The target is a PKD domain-containing protein from a Betaproteobacteria bacterium, possibly just one domain of it. The binder is a 115-residue nanobody, and its site spans several strands and adjoining loops.

Target sequence: MRIIGLPAAALLGMATLLPSPAAAVSFQLGHRPEIGAIQAPKTARAGQPVPITVTARKEGGAGCGLVVSFGDGSDRQFKMNGDDGKFPVTLEHTYKKDGRYTVRASGRTITTSKECKHSSSTVIQVGEPKPAAKAKSGKTP

Starting nanobody: EVQLVESGGGLVQTGDSLRLSCAASGSIGSKYYMAWFRQAPGKQRELVARVSSSGSTYYADFAKVRFTISRDTAKQTVYLQMSSLRPEDTAVYYCAVWNSYYPYWGQGTQVTVSS

Every structure and binding verdict here comes from prediction, not measurement. Numbering is sequential along each chain, with no antibody scheme, and residues are the nanobody's unless marked as the target's.

At the start, CDR3 lies along the target's P41–R45 loop. W98 rests on target P41 and P51, while S100 and Y101 pair backbone to backbone with target K42 and T43. Outside CDR3, Y33 hydrogen-bonds to target Q39, and R50 to target T90.

P103W is predicted to be strongly affinity-reducing. The proline nestles against target P41, A44 and P51, with a backbone hydrogen bond to target Q48. With tryptophan there is no reliable binding pose, which suggests too little room for an indole.

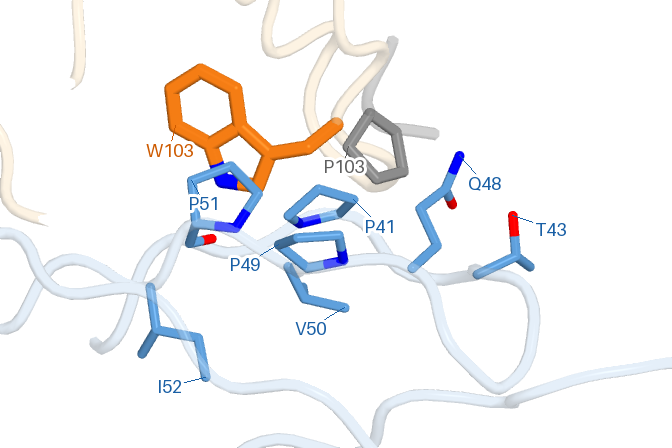
P103W laid onto the earlier pose near target P41, Q48 and P51, with the old side chain gray, the new one orange and target residues blue. Throughout, dashed lines are the polar contacts of just the one model drawn; the discussion ignores those that don't recur across predictions.

Y33I/Y101R/Y102I falls far short of the running best in predicted binding. It removes the side chains that bond to target Q39 (Y33) and to target R45 and Q48 (Y102), and no convincing complex forms. With three aromatics gone at once, none can be singled out.

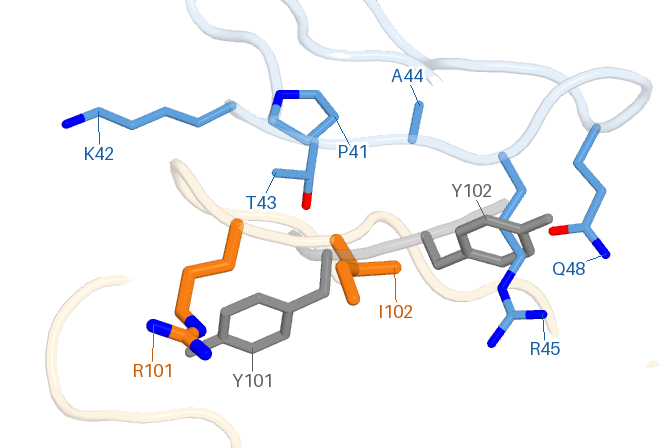
Y101R and Y102I beside target K42, T43, R45 and Q48.

P103M gives a large predicted affinity loss. Methionine is hydrophobic and flexible, yet the mutant cannot be placed with confidence. Hydrophobicity alone apparently cannot replace proline's compact fit against target P41 and P51.

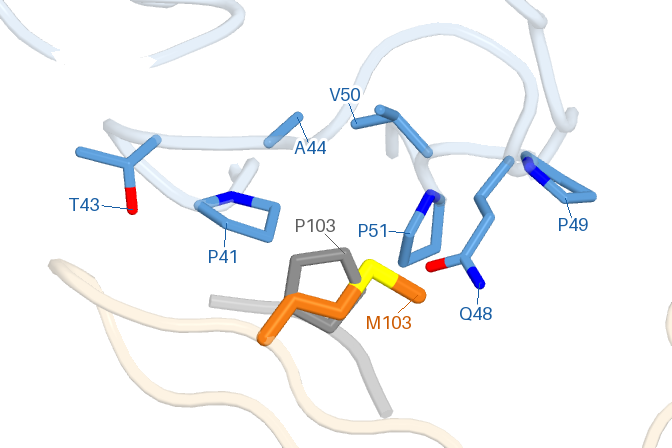
P103M with target P41, A44 and P51.

Predicted affinity after P103Q turns out much lower. Again no dependable pose emerges. Since aromatic, aliphatic and polar replacements all fare badly, their shared extra size is a likely problem.

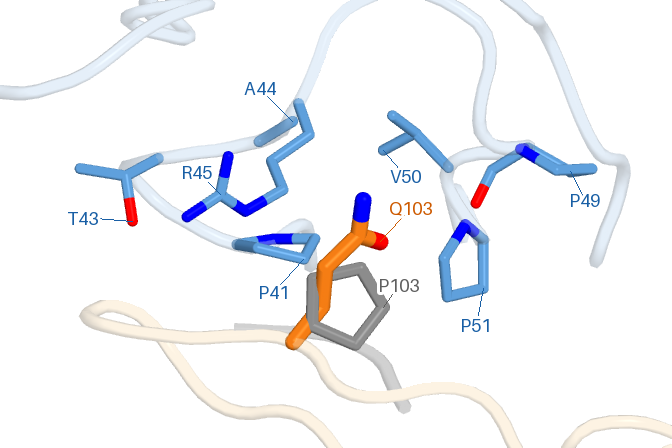
P103Q near target P41, A44 and P51.

Y101F/Y102R/P103A is modelled as affinity-enhancing and becomes the running best. The small A103 still touches target P51, and F101 keeps the backbone pairing with target T43 while adding one with target K42. R102 gives up tyrosine's packing and hydrogen bonds and puts a positive charge near target R45, which looks unfavorable. A better-seated backbone may outweigh that cost, but no single substitution can take the credit.

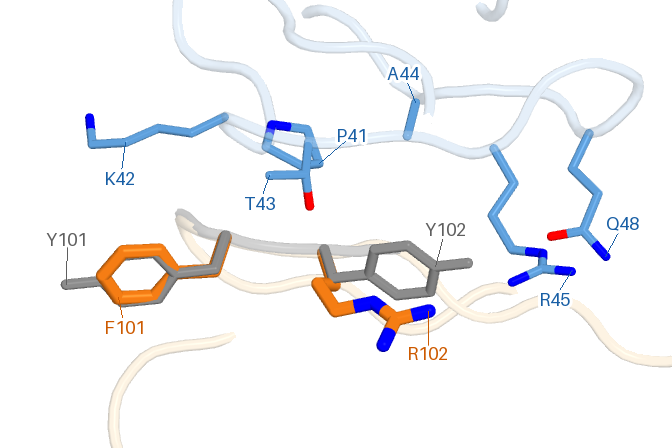
Y101F and Y102R along target K42, T43 and R45.

W98I/S100Q/F101S badly underperforms the new running best in the prediction. W98 had covered target P41, P51 and T90, with S100 and F101 bonded to the target loop's backbone. The mutant has no trustworthy pose, possibly because CDR3 loses two large rings.

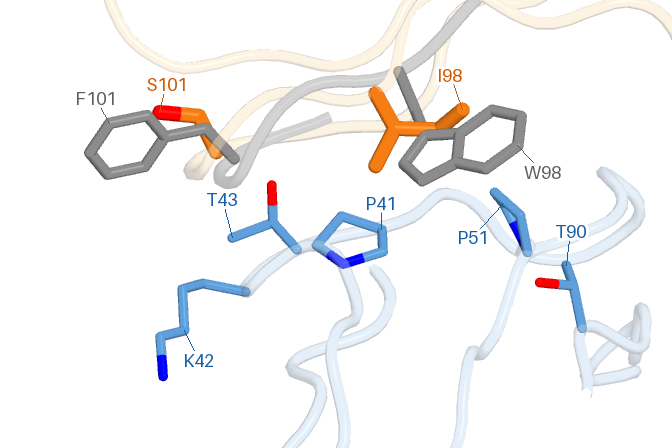
W98I and F101S with target P41, T43, P51 and T90.

Y58W/S100T/R102K brings a predicted affinity loss. T100 retains the backbone bond to target K42, W58 only grazes target P88, and K102 trades the close approach to target R45 for light contact with target P41 and T43. These contacts don't explain the drop.

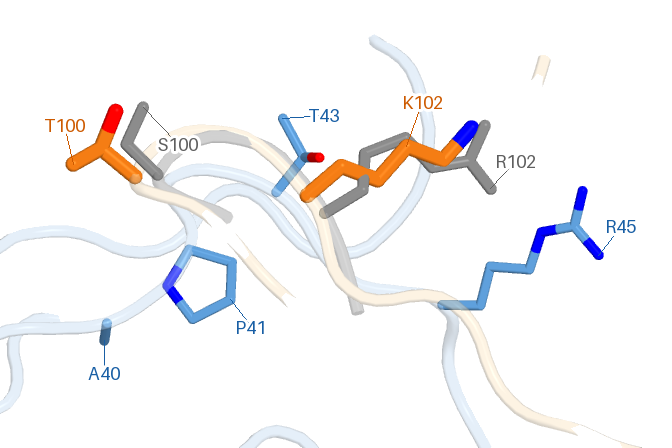
S100T and R102K near target P41, T43 and R45.

Computed affinity following W98F/S100P/R102Q is far lower. F98 keeps only target P51, Q102 skims target P41, and P100 leans on target Q39 instead of bonding to target K42. The nanobody shifts, bringing its framework onto target P49 and losing R50's bond to target T90 and F101's to target K42. Proline lacks an amide hydrogen and constrains the backbone, so it plausibly disrupts the pairing.

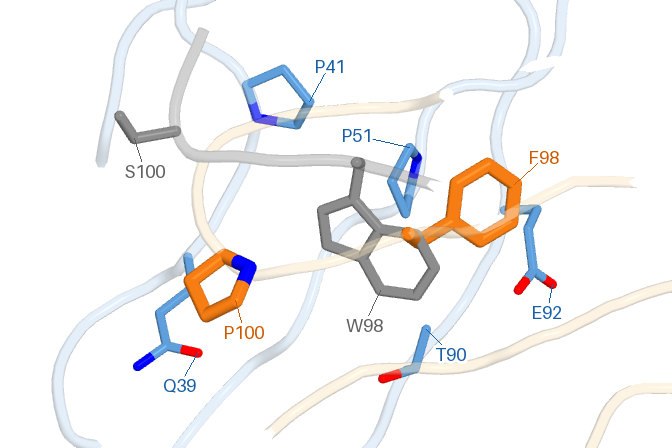
W98F and S100P with target Q39, P41 and P51.

R50S/W98F/S100G is expected to reduce affinity sharply. The arginine that bonds to and lies against target T90 is gone, the ring at 98 shrinks, and no clear pose remains. Glycine may also loosen the segment that pairs with target K42.

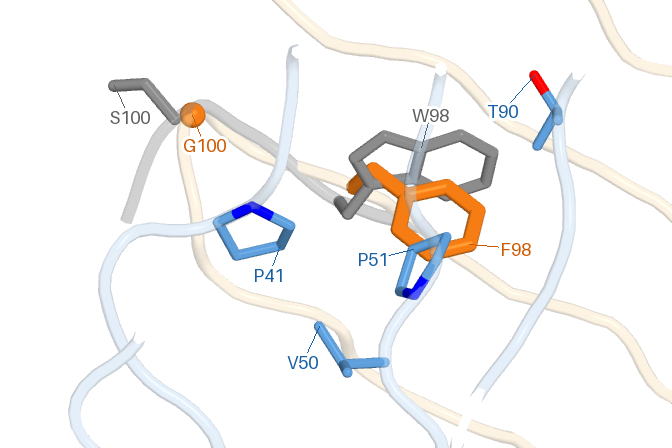
W98F and S100G laid onto the earlier pose near target P41, P51 and T90.

Y58N outperforms the running best in predicted binding and is carried forward. In CDR2, tyrosine only brushes target K86 and P88, and asparagine just brushes the latter. A smaller polar group may suit this rim position, though the contacts offer no clear reason for the gain.

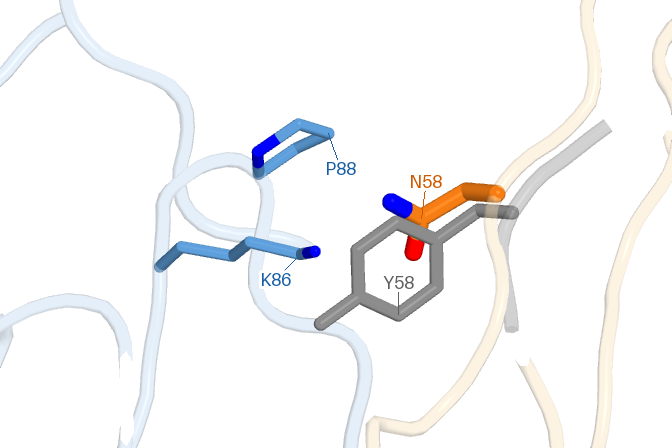
Y58N beside target K86 and P88.

F101Y/R102Q/A103L leads to a steep predicted loss of affinity. It removes the positive charge near target R45, yet yields no credible pose. Leucine in alanine's place against target P51 is a reasonable suspect, given the other large residues tried there.

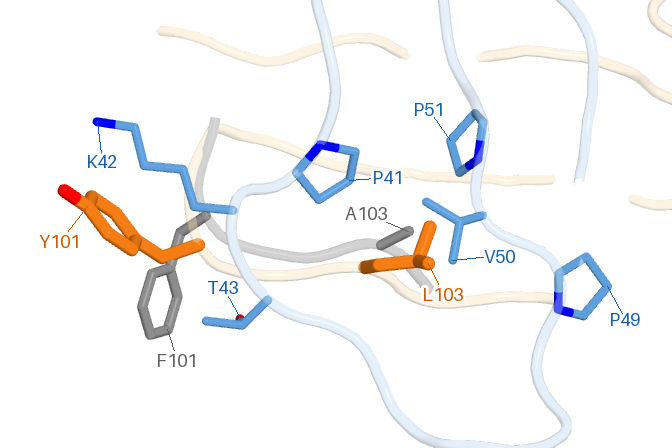
F101Y and A103L with target P41, T43 and P51.

With F101Y alone, predicted affinity is about unchanged, and phenylalanine stays. Tyrosine keeps the backbone bonds to target T43, but not the packing on it or the bond to target K42. The hydroxyl seems tolerated, which points to R102Q or A103L in the previous mutant.

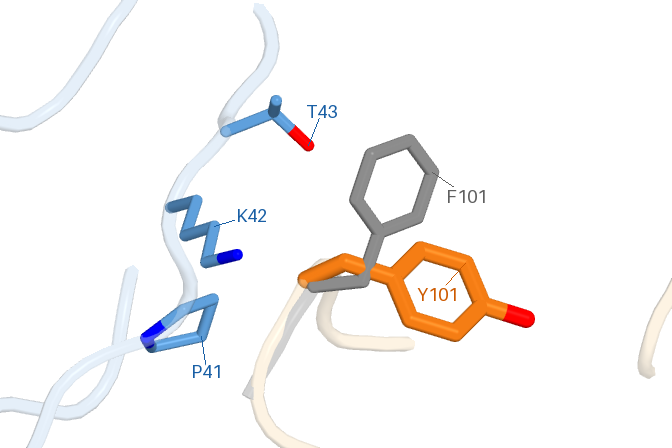
F101Y next to target P41, K42 and T43.

N58W/W98R/N99F is computed to weaken binding greatly. Both asparagines had only glancing contacts, whereas W98R puts a charge where the indole covered target P41 and P51. That mismatch could explain why no reliable complex appears, though it is not tested alone.

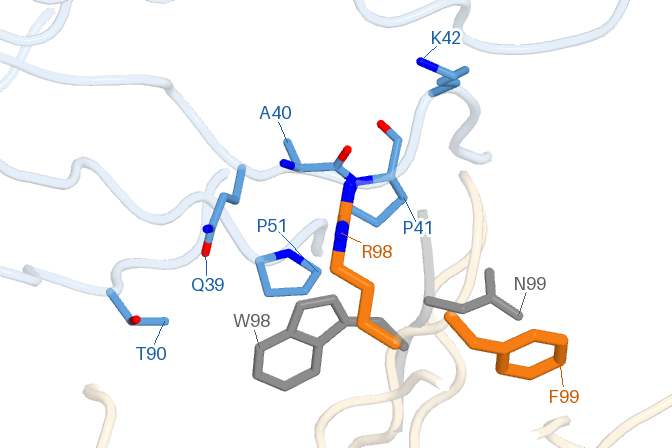
W98R and N99F laid onto the earlier pose near target P41, K42 and P51.

R50Q/W98V/N99L trails the running best by a wide predicted margin. Its pose is uncertain. R50 and W98 both contacted target T90, so shortening them together may leave that strand poorly held.

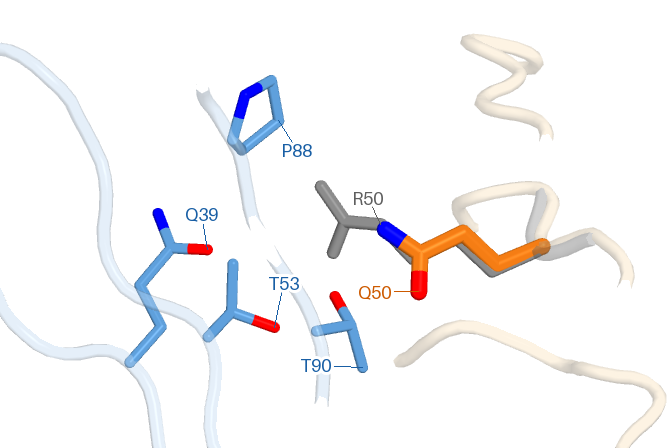
R50Q laid onto the earlier pose near target Q39, T53 and T90.

S100T/R102K/A103K produces a large loss in modelled affinity. No well-defined pose survives, although the same substitutions at 100 and 102 allowed one earlier. This casts suspicion on the long, charged lysine replacing alanine against target P51.

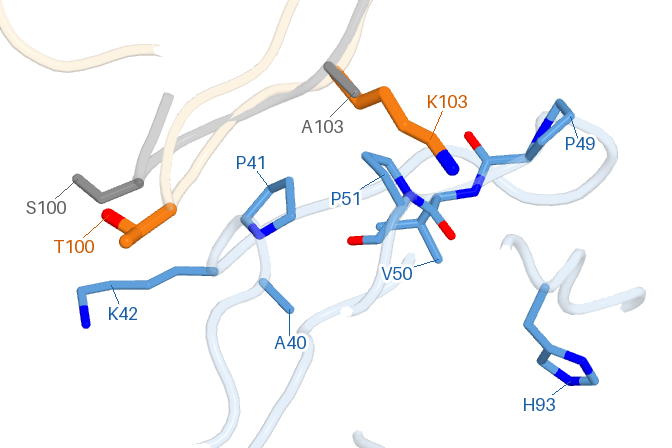
S100T and A103K with target P41, K42 and P51.

Expected affinity after Y33V/N99L/F101Y comes out much lower. Valine cannot make Y33's hydrogen bond to target Q39, leucine replaces an asparagine that skimmed target P41, and the placement becomes unreliable. F101Y was neutral alone, so the other two are likelier causes.

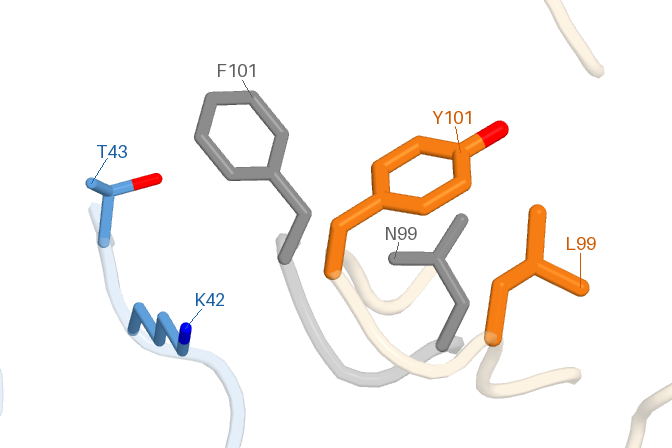
N99L and F101Y near target K42 and T43.

W98I/S100R/F101E is predicted to be affinity-reducing. The backbone pairing holds, and E101 even forms a salt bridge with target K42. However, I98 reaches target P41 and P51 but not T90, and R50 replaces Y33 in bonding to target Q39. The new charge pair apparently does not make up for what is lost.

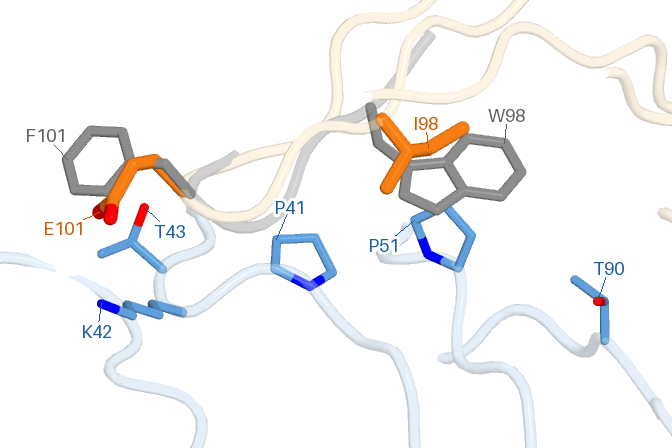
W98I and F101E with target P41, K42, P51 and T90.

W98F alone underperforms the running best in computed binding. Phenylalanine keeps target P51 but loses target P41 and T90, while R50 picks up packing on target T53. This isolated change suggests that the indole's breadth matters beyond simply being aromatic.

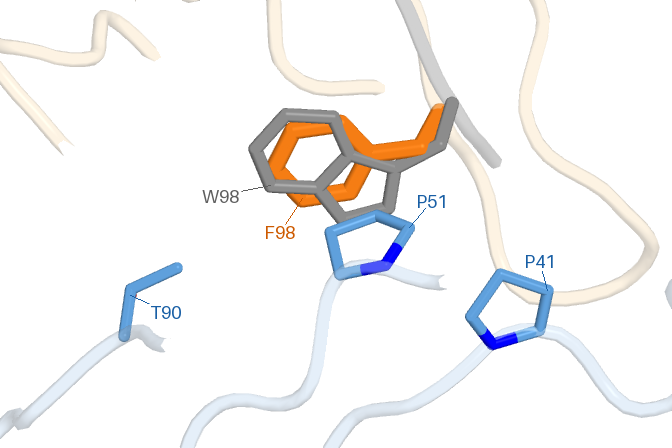
W98F against target P41, P51 and T90.

The best design overall is Y58N/Y101F/Y102R/P103A. It is predicted to bind far better than the start, with moderate confidence in the modelled interface.

Final sequence: EVQLVESGGGLVQTGDSLRLSCAASGSIGSKYYMAWFRQAPGKQRELVARVSSSGSTNYADFAKVRFTISRDTAKQTVYLQMSSLRPEDTAVYYCAVWNSFRAYWGQGTQVTVSS

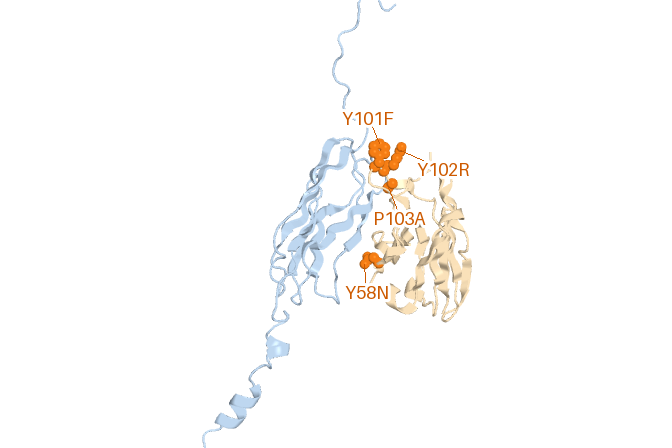
The whole final complex, with the target pale blue, the nanobody pale orange and the side chains changed from the start as orange spheres.

The predictions favor a CDR3 that pairs its backbone with target K42 and T43 and covers the nearby prolines. That means tryptophan at 98 to span target P41, P51 and T90, serine at 100, phenylalanine or tyrosine at 101, and a compact alanine or proline at 103. Arginine at 102 is tolerated despite target R45, but its own value is untested. At 58, asparagine is preferred to tyrosine.

Around this core, the favored design keeps hydrogen-bonding side chains at Y33 and R50 for target Q39 and T90. The framework contributes too: F37 and the nanobody's R45 lie against target E92, L47 against target T90 and W105 against target P49, while D61 forms a salt bridge with target K86.

The clearest things to avoid are a large side chain at 103 and a smaller one at 98. The predictions also disfavor proline or glycine at 100 and replacing Y33 or R50, though that evidence comes only from combined substitutions.